A single tyrosine, ringed by side chains from two binder helices, was the most distinctive residue of this site. It belonged to the target, a bacterial plasmid stabilization system protein, and the binder was an 89-residue minibinder. All structures and outcomes here were computed predictions, untested by experiment.

Target sequence: MIFSFHPEAKEEFDKAIEYYENIAPGLGYDFALEVHSAIKRSIEHPNAWAVLYEDVRRSLVRRFPYGVLYSKEPAEIFILAVMNLHRNPGYWKKRK

Starting binder sequence: MEEELKGLTEEEKKLVKRLVKKFSKNFPKDSQAVYDGMADSGDFLRKSGLAPDVIKAFKAVIWKKIRKAFSKVSEKDWKERKKKHKKNQ

Predicted complex (target, then binder):
């Protein structure tokens, strides 16, 4: 099973990586790896997390206040958001 | 790359360069190849026993390759998804 990113989720991912790398060398790598681990858990266990809205679920990113919002589709995990958990919930609903 | 390697010995610089090459060799192929390389490097670093400064330098150099490679494959994946959804509508 593969994954793909909504363009706005990709932008969130890139901005967060840059933000953390500017805090400390290598922290952007750590963030990217933890996001990858969250996505991998979603691929391996696509129904493990509770549904938040329609068919959208959230896998938490370790060490960082972020969540990976995804939907399970027949051939892929579709990433709707790489969400800073301090933002208002639901802004990503328009991406469905 | 040279800025991220400042403060390392020449042997440590060679090691970082070799590791970056090893873990990024398949990055341009697809999102799975980028992920596999990144996961492999993470597992390696956890088990490596490398000096903290070497680990930081490796991370600082490779994340740039990860970001660039991931941007290329993410755009490709989005285009393929759009095609699939048109066919299913």

That tyrosine was target Y29. In the starting design, binder S41, G42 and L45 met it from helix 2, and K59, I62, W63 and I66 from helix 3. Helix 2 also lay against target L33 and H36, while helix 3 ran on past target F13 to a strand surface bearing E73, E76 and F78. Each variant was made from the running best and compared with it.

Y35→N/G42→V, both in helix 2, was predicted to be very harmful. Binder Y35 had rested against target H36, and G42 had shared a backbone hydrogen bond with target Y29; afterwards the binder could not be placed reliably. Losing an aromatic ring or crowding Y29 with a branched side chain could each have been responsible.

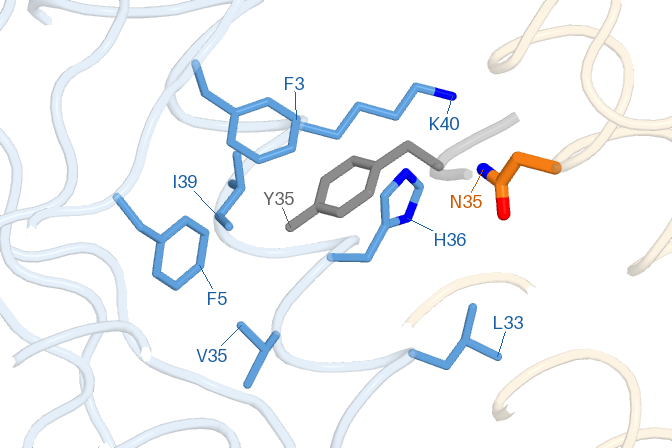
Y35→N laid onto the earlier pose, with the old side chain gray, the new one orange, and target residues including F3, H36 and K40 blue. Dashes in these pictures mark polar contacts in a single prediction; a bond that most other predictions lack is treated as absent in the text.

A39→L was predicted to be helpful and became the running best. The alanine in helix 2 had only grazed target L33 and H36, whereas leucine settled against H36 and K40. A longer nonpolar side chain probably covered more of the histidine ring and the hydrocarbon stem of the lysine.

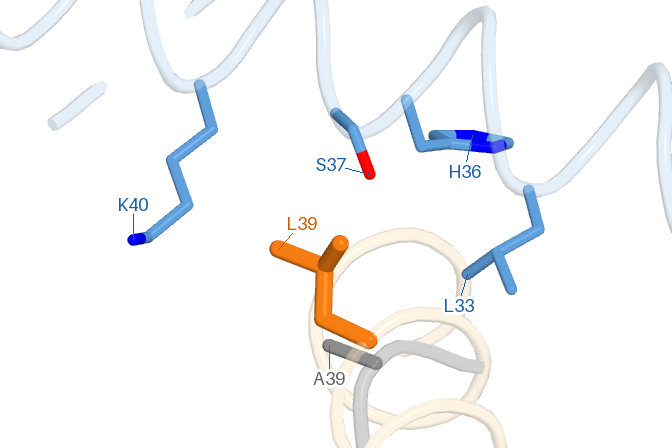
A39→L beside target L33, H36, S37 and K40.

In helix 3, I66→Y was also predicted to be helpful and was carried forward. Isoleucine had touched target Y29; tyrosine instead reached F13, A32 and H36 and hydrogen-bonded to the histidine. A ring with a polar tip plausibly suited this mostly nonpolar patch with a hydrogen-bonding partner in it.

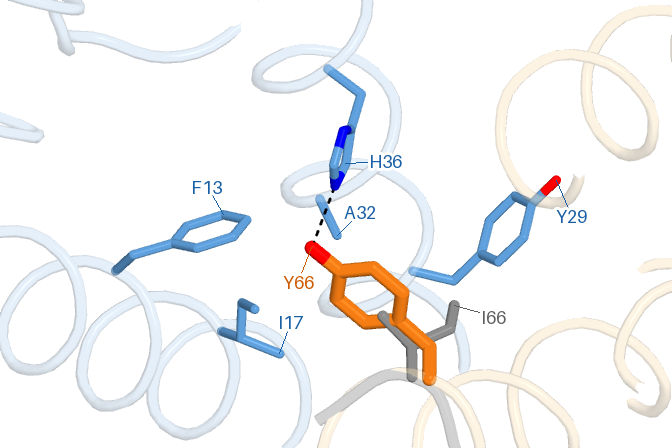
I66→Y among target F13, Y29, A32 and H36.

The prediction for M38→R was severely harmful. From helix 2, methionine had lain against target Y29, A32 and L33, and with arginine no dependable binding arrangement emerged. Burying a charge is costly without an opposite charge nearby, and these neighbours offered none, which likely explained the result.

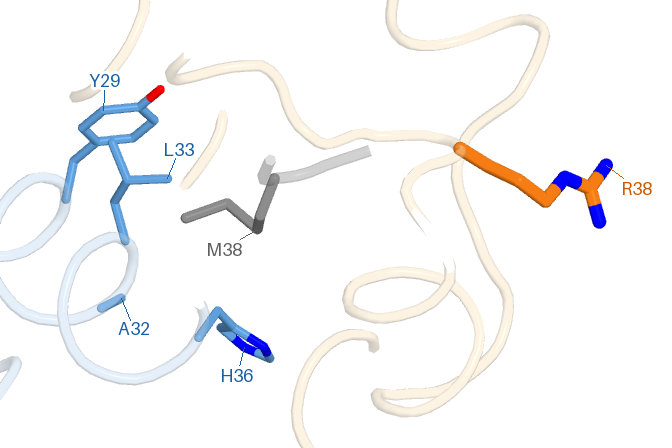
M38→R laid onto the earlier pose, near target Y29, A32, L33 and H36.

F70→I was predicted to be harmless but no improvement, so phenylalanine stayed. Its ring, in helix 3, had contacted target F3, F5, F13 and H36; isoleucine kept F3 and F5 and met K10. A smaller hydrophobic side chain apparently served this aromatic cluster about equally well.

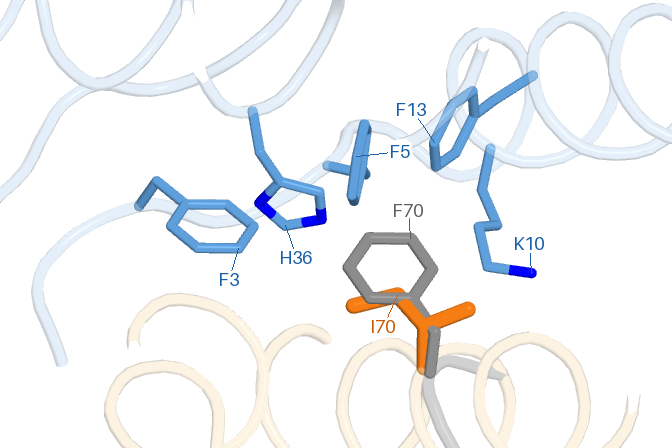
F70→I with target F3, F5, K10, F13 and H36.

Further along helix 3, R81→I was predicted to be harmful. Arginine had formed salt bridges with target E73 and E76 while leaning on target F78, but isoleucine merely brushed S4. It presumably lacked both the reach and the charge for this acidic patch.

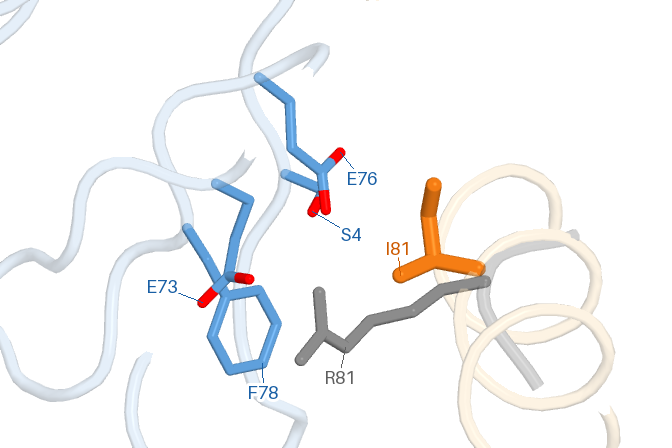
R81→I near target S4, E73, E76 and F78.

At the same position, R81→P was predicted to be very harmful. Proline still touched target F78, but the salt bridges vanished, as did the contacts of binder S71 with target K10 and binder D77 with target S4. Proline cannot donate a backbone hydrogen bond, so a disturbed helix may have compounded the loss of charge.

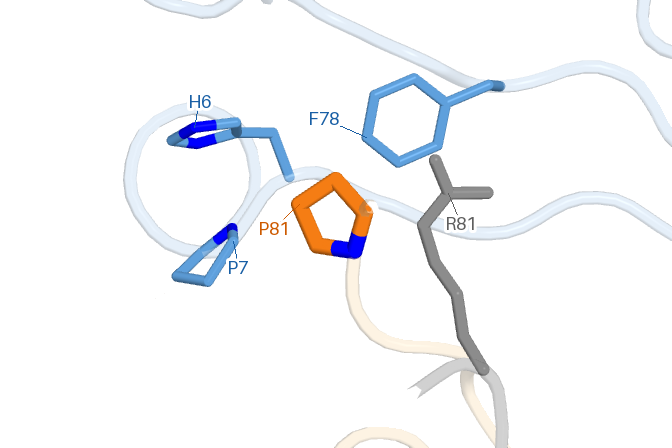
R81→P with the old binder laid onto the new pose, near target H6, P7 and F78.

H85→N came out as neutral in the prediction and was not kept. This histidine, near the end of helix 3, had scarcely reached target E73, and asparagine made no lasting contact. There seemed to be little to lose at this edge.

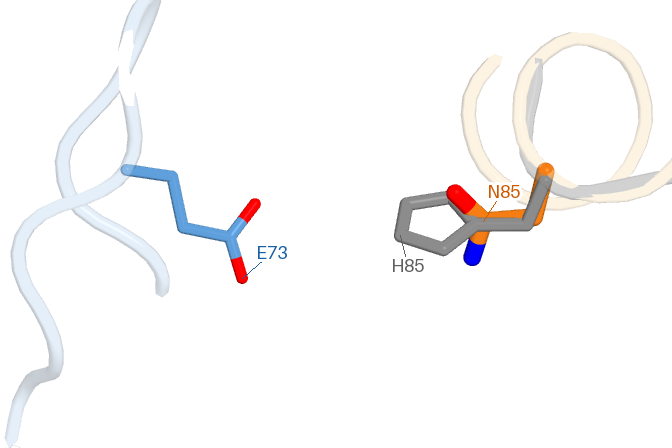
H85→N beside target E73.

W63→K was predicted to be severely harmful. The helix 3 tryptophan had spanned target I17, E21 and Y29 and hydrogen-bonded to E21; with lysine, the binder's placement became uncertain. Lysine could in principle pair with the glutamate, but a flexible chain was probably a poor replacement for the broad, flat indole ring.

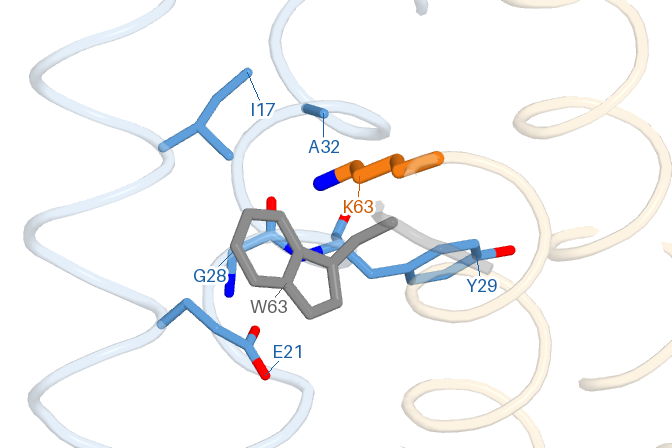
W63→K laid onto the earlier pose, near target I17, E21 and Y29.

G42→Y was harmful in the model. The backbone hydrogen bond to target Y29 survived and the new ring met L33, but contacts shifted along helix 2: binder L39 lost target H36, and binder Y35 traded target F3 and I43 for H36. Glycine may have allowed a close approach that bulk hindered, a reading also consistent with the earlier variant containing valine.

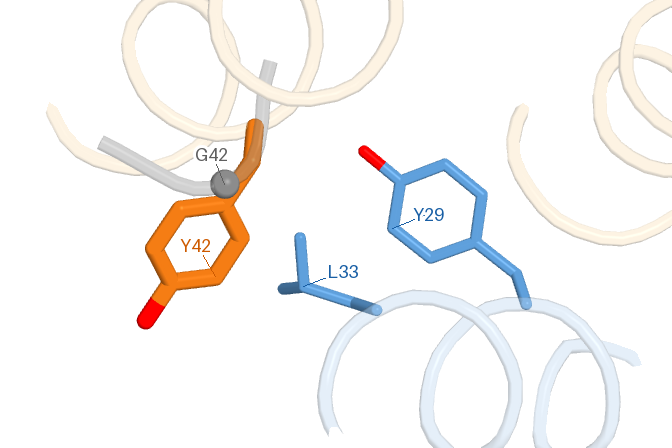
G42→Y with target Y29 and L33.

Together, Y35→M/K56→T were predicted to be helpful, and both entered the running best. In helix 2, tyrosine had contacted target F3, K40 and I43, whereas methionine contacted F3, H36 and I39. In helix 3, threonine touched target P25 just as lysine had. Binder S31 and L39 gained contacts with target F3 and S37, respectively, while binder M38 lost target A32 and L33. Helix 2 may have seated better overall, but neither substitution could be credited alone.

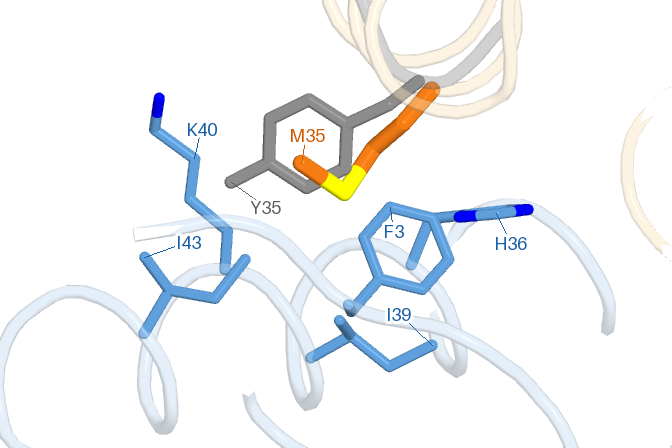
Y35→M among target F3, H36, I39, K40 and I43.

I62→F was predicted to be harmless, leaving the running best unchanged. Both side chains lay against target Y29 from helix 3, and the aromatic ring apparently added little to what isoleucine already supplied.

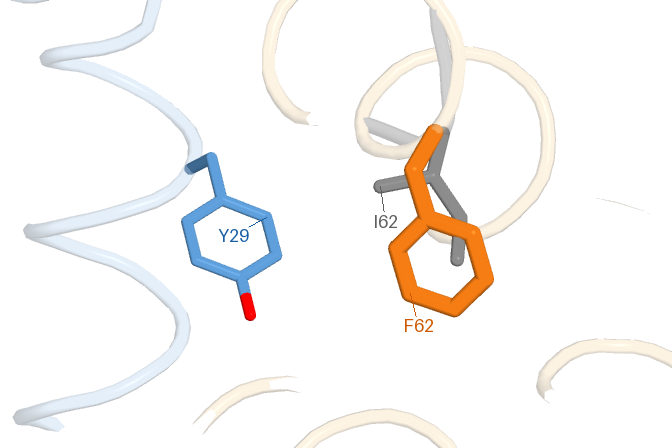
I62→F beside target Y29.

The model also rated R67→V as neutral, and arginine stayed. This helix 3 position gave up a contact with target D14 and a salt bridge with E18, gaining a nonpolar contact with I17. The new packing may have compensated, or the bridge may have been worth little, as is common where water competes for the charges.

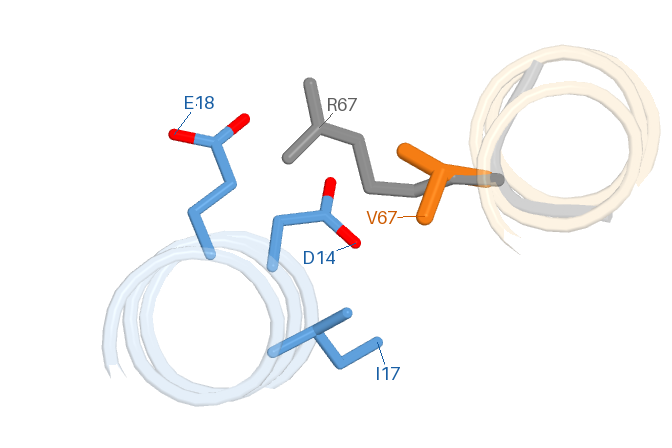
R67→V with target D14, I17 and E18.

Y66→R was predicted to be harmless, with no gain to carry forward. Like tyrosine, arginine touched target F13 and hydrogen-bonded to H36; it lost A32 but added a salt bridge with D14. Length and a polar tip, both lacking in the original isoleucine, seemed more important here than aromaticity.

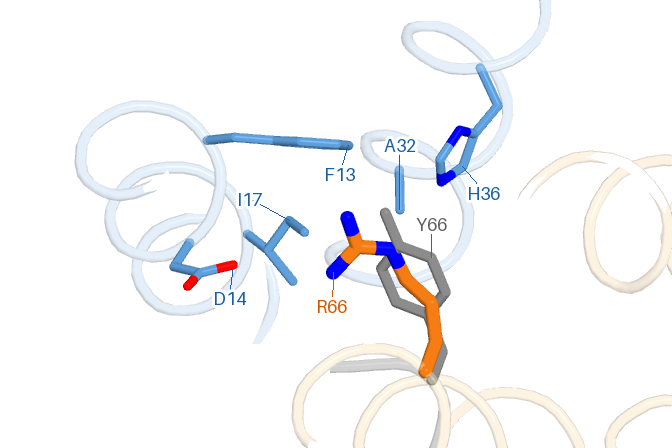
Y66→R among target F13, D14, A32 and H36.

The helix 3 pair K59→V/R81→A was predicted to be very harmful. Lysine had lain along target G26 and Y29 and formed a salt bridge with D30, while valine hardly reached Y29. Alanine kept none of arginine's contacts with target E73, E76 and F78. The binder shifted, and its G42 lost the hydrogen bond to Y29. Removing two distant charged anchors probably loosened the whole arrangement, though the share due to K59→V was not isolated.

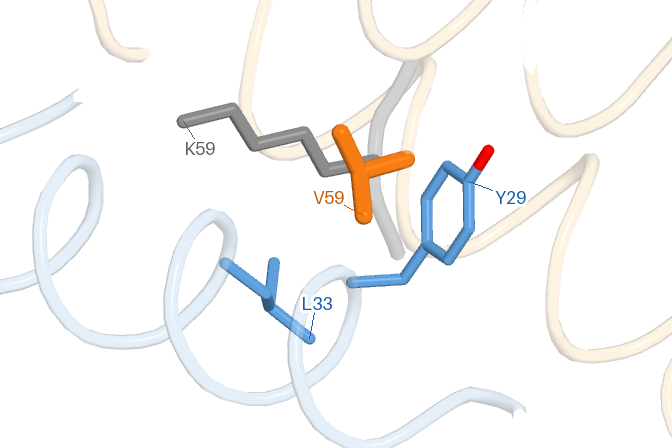
K59→V with the old binder laid onto the new pose, near target Y29 and L33.

Back in helix 2, L45→F was predicted to be harmful. Leucine had helped enclose target Y29, but phenylalanine found no stable contact with the target. Its rigid ring perhaps did not fit where leucine had, even though both were hydrophobic.

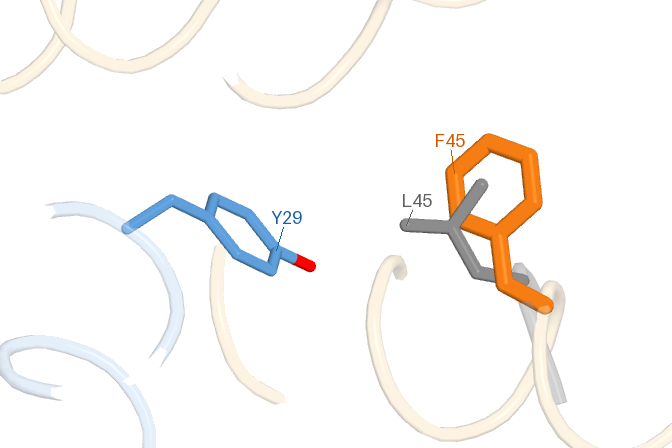
L45→F beside target Y29.

For I62→Q the prediction was neutral, and isoleucine remained. Glutamine still rested on target Y29, presumably through its methylene groups. With branched, aromatic and polar side chains faring alike, this position appeared permissive.

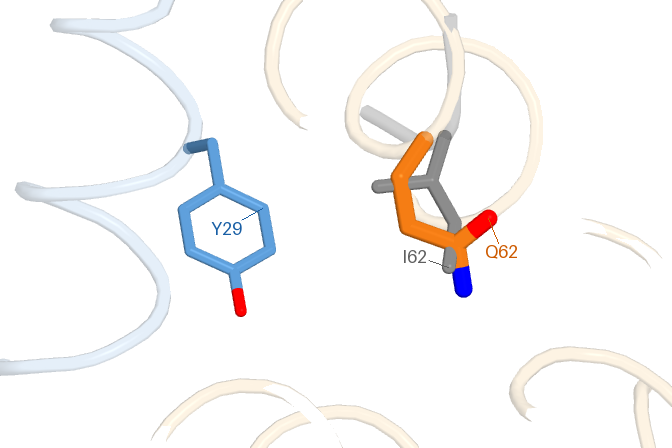
I62→Q beside target Y29.

M35→G was predicted to be harmless but was not adopted. Methionine's contacts with target F3, H36 and I39 dwindled to a faint touch on H36, so the contacts did not explain the outcome. It cautioned against attributing the earlier gain from Y35→M/K56→T to methionine's packing.

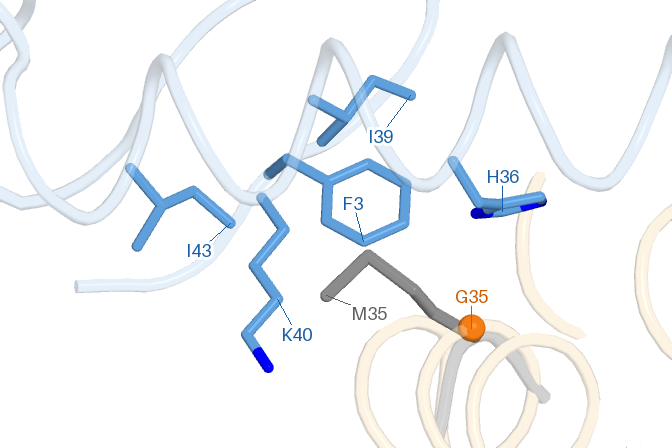
M35→G among target F3, H36, I39, K40 and I43.

W78→Y made no appreciable predicted difference, and tryptophan stayed. From helix 3, either ring lay against target H6, P7 and F78, although binder D77 lost target S4 in the variant. The smaller aromatic seemed sufficient for this patch.

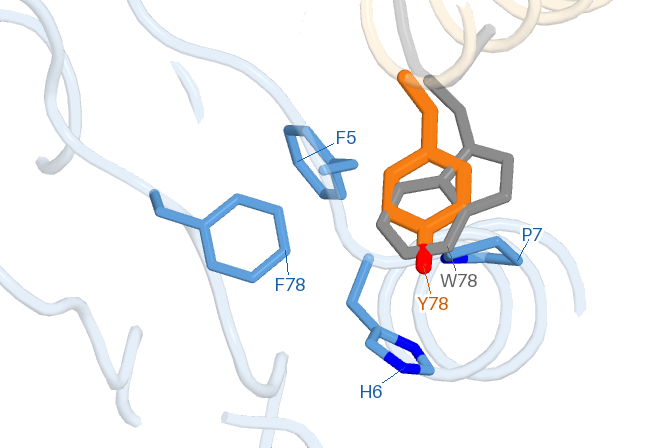
W78→Y with target F5, H6, P7 and F78.

The best design overall carried Y35→M/A39→L/K56→T/I66→Y. It ranked far above the starting design, and its interface was predicted with confidence.

Final binder sequence: MEEELKGLTEEEKKLVKRLVKKFSKNFPKDSQAVMDGMLDSGDFLRKSGLAPDVITAFKAVIWKKYRKAFSKVSEKDWKERKKKHKKNQ

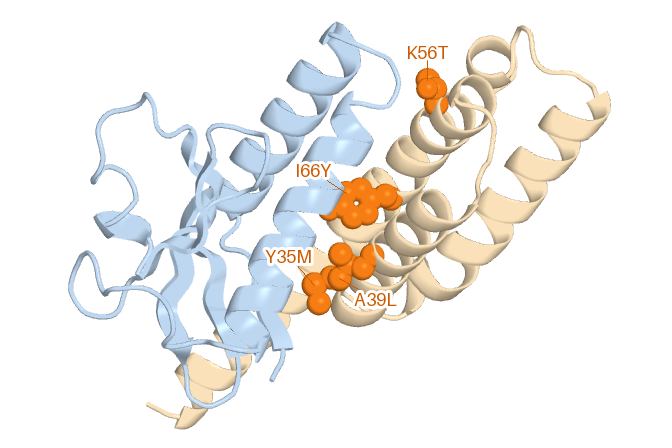
The whole final complex, with the target pale blue, the binder pale orange, and side chains that differ from the start as orange spheres.

The predictions favored a binder that enclosed target Y29 closely, with nonpolar methionine at 38, glycine at 42, leucine at 45 and a tryptophan at 63 that also hydrogen-bonded to target E21. Around target H36, they favored leucine over alanine at binder position 39 and a long side chain with a hydrogen-bonding tip, tyrosine or arginine, at 66. They favored arginine at binder position 81, facing target E73 and E76, and possibly lysine at 59, facing target D30. Binder M35 and T56 were supported only as a pair.

Binder positions 62, 67 and 85 tolerated the substitutions tried, as 35 tolerated glycine; 70 accepted a smaller hydrophobic residue and 78 a smaller aromatic one. The changes to avoid, by these predictions, were a positive charge at 38 or 63, bulk at 42, phenylalanine at 45, and loss of the arginine at 81, especially to a helix-breaking proline.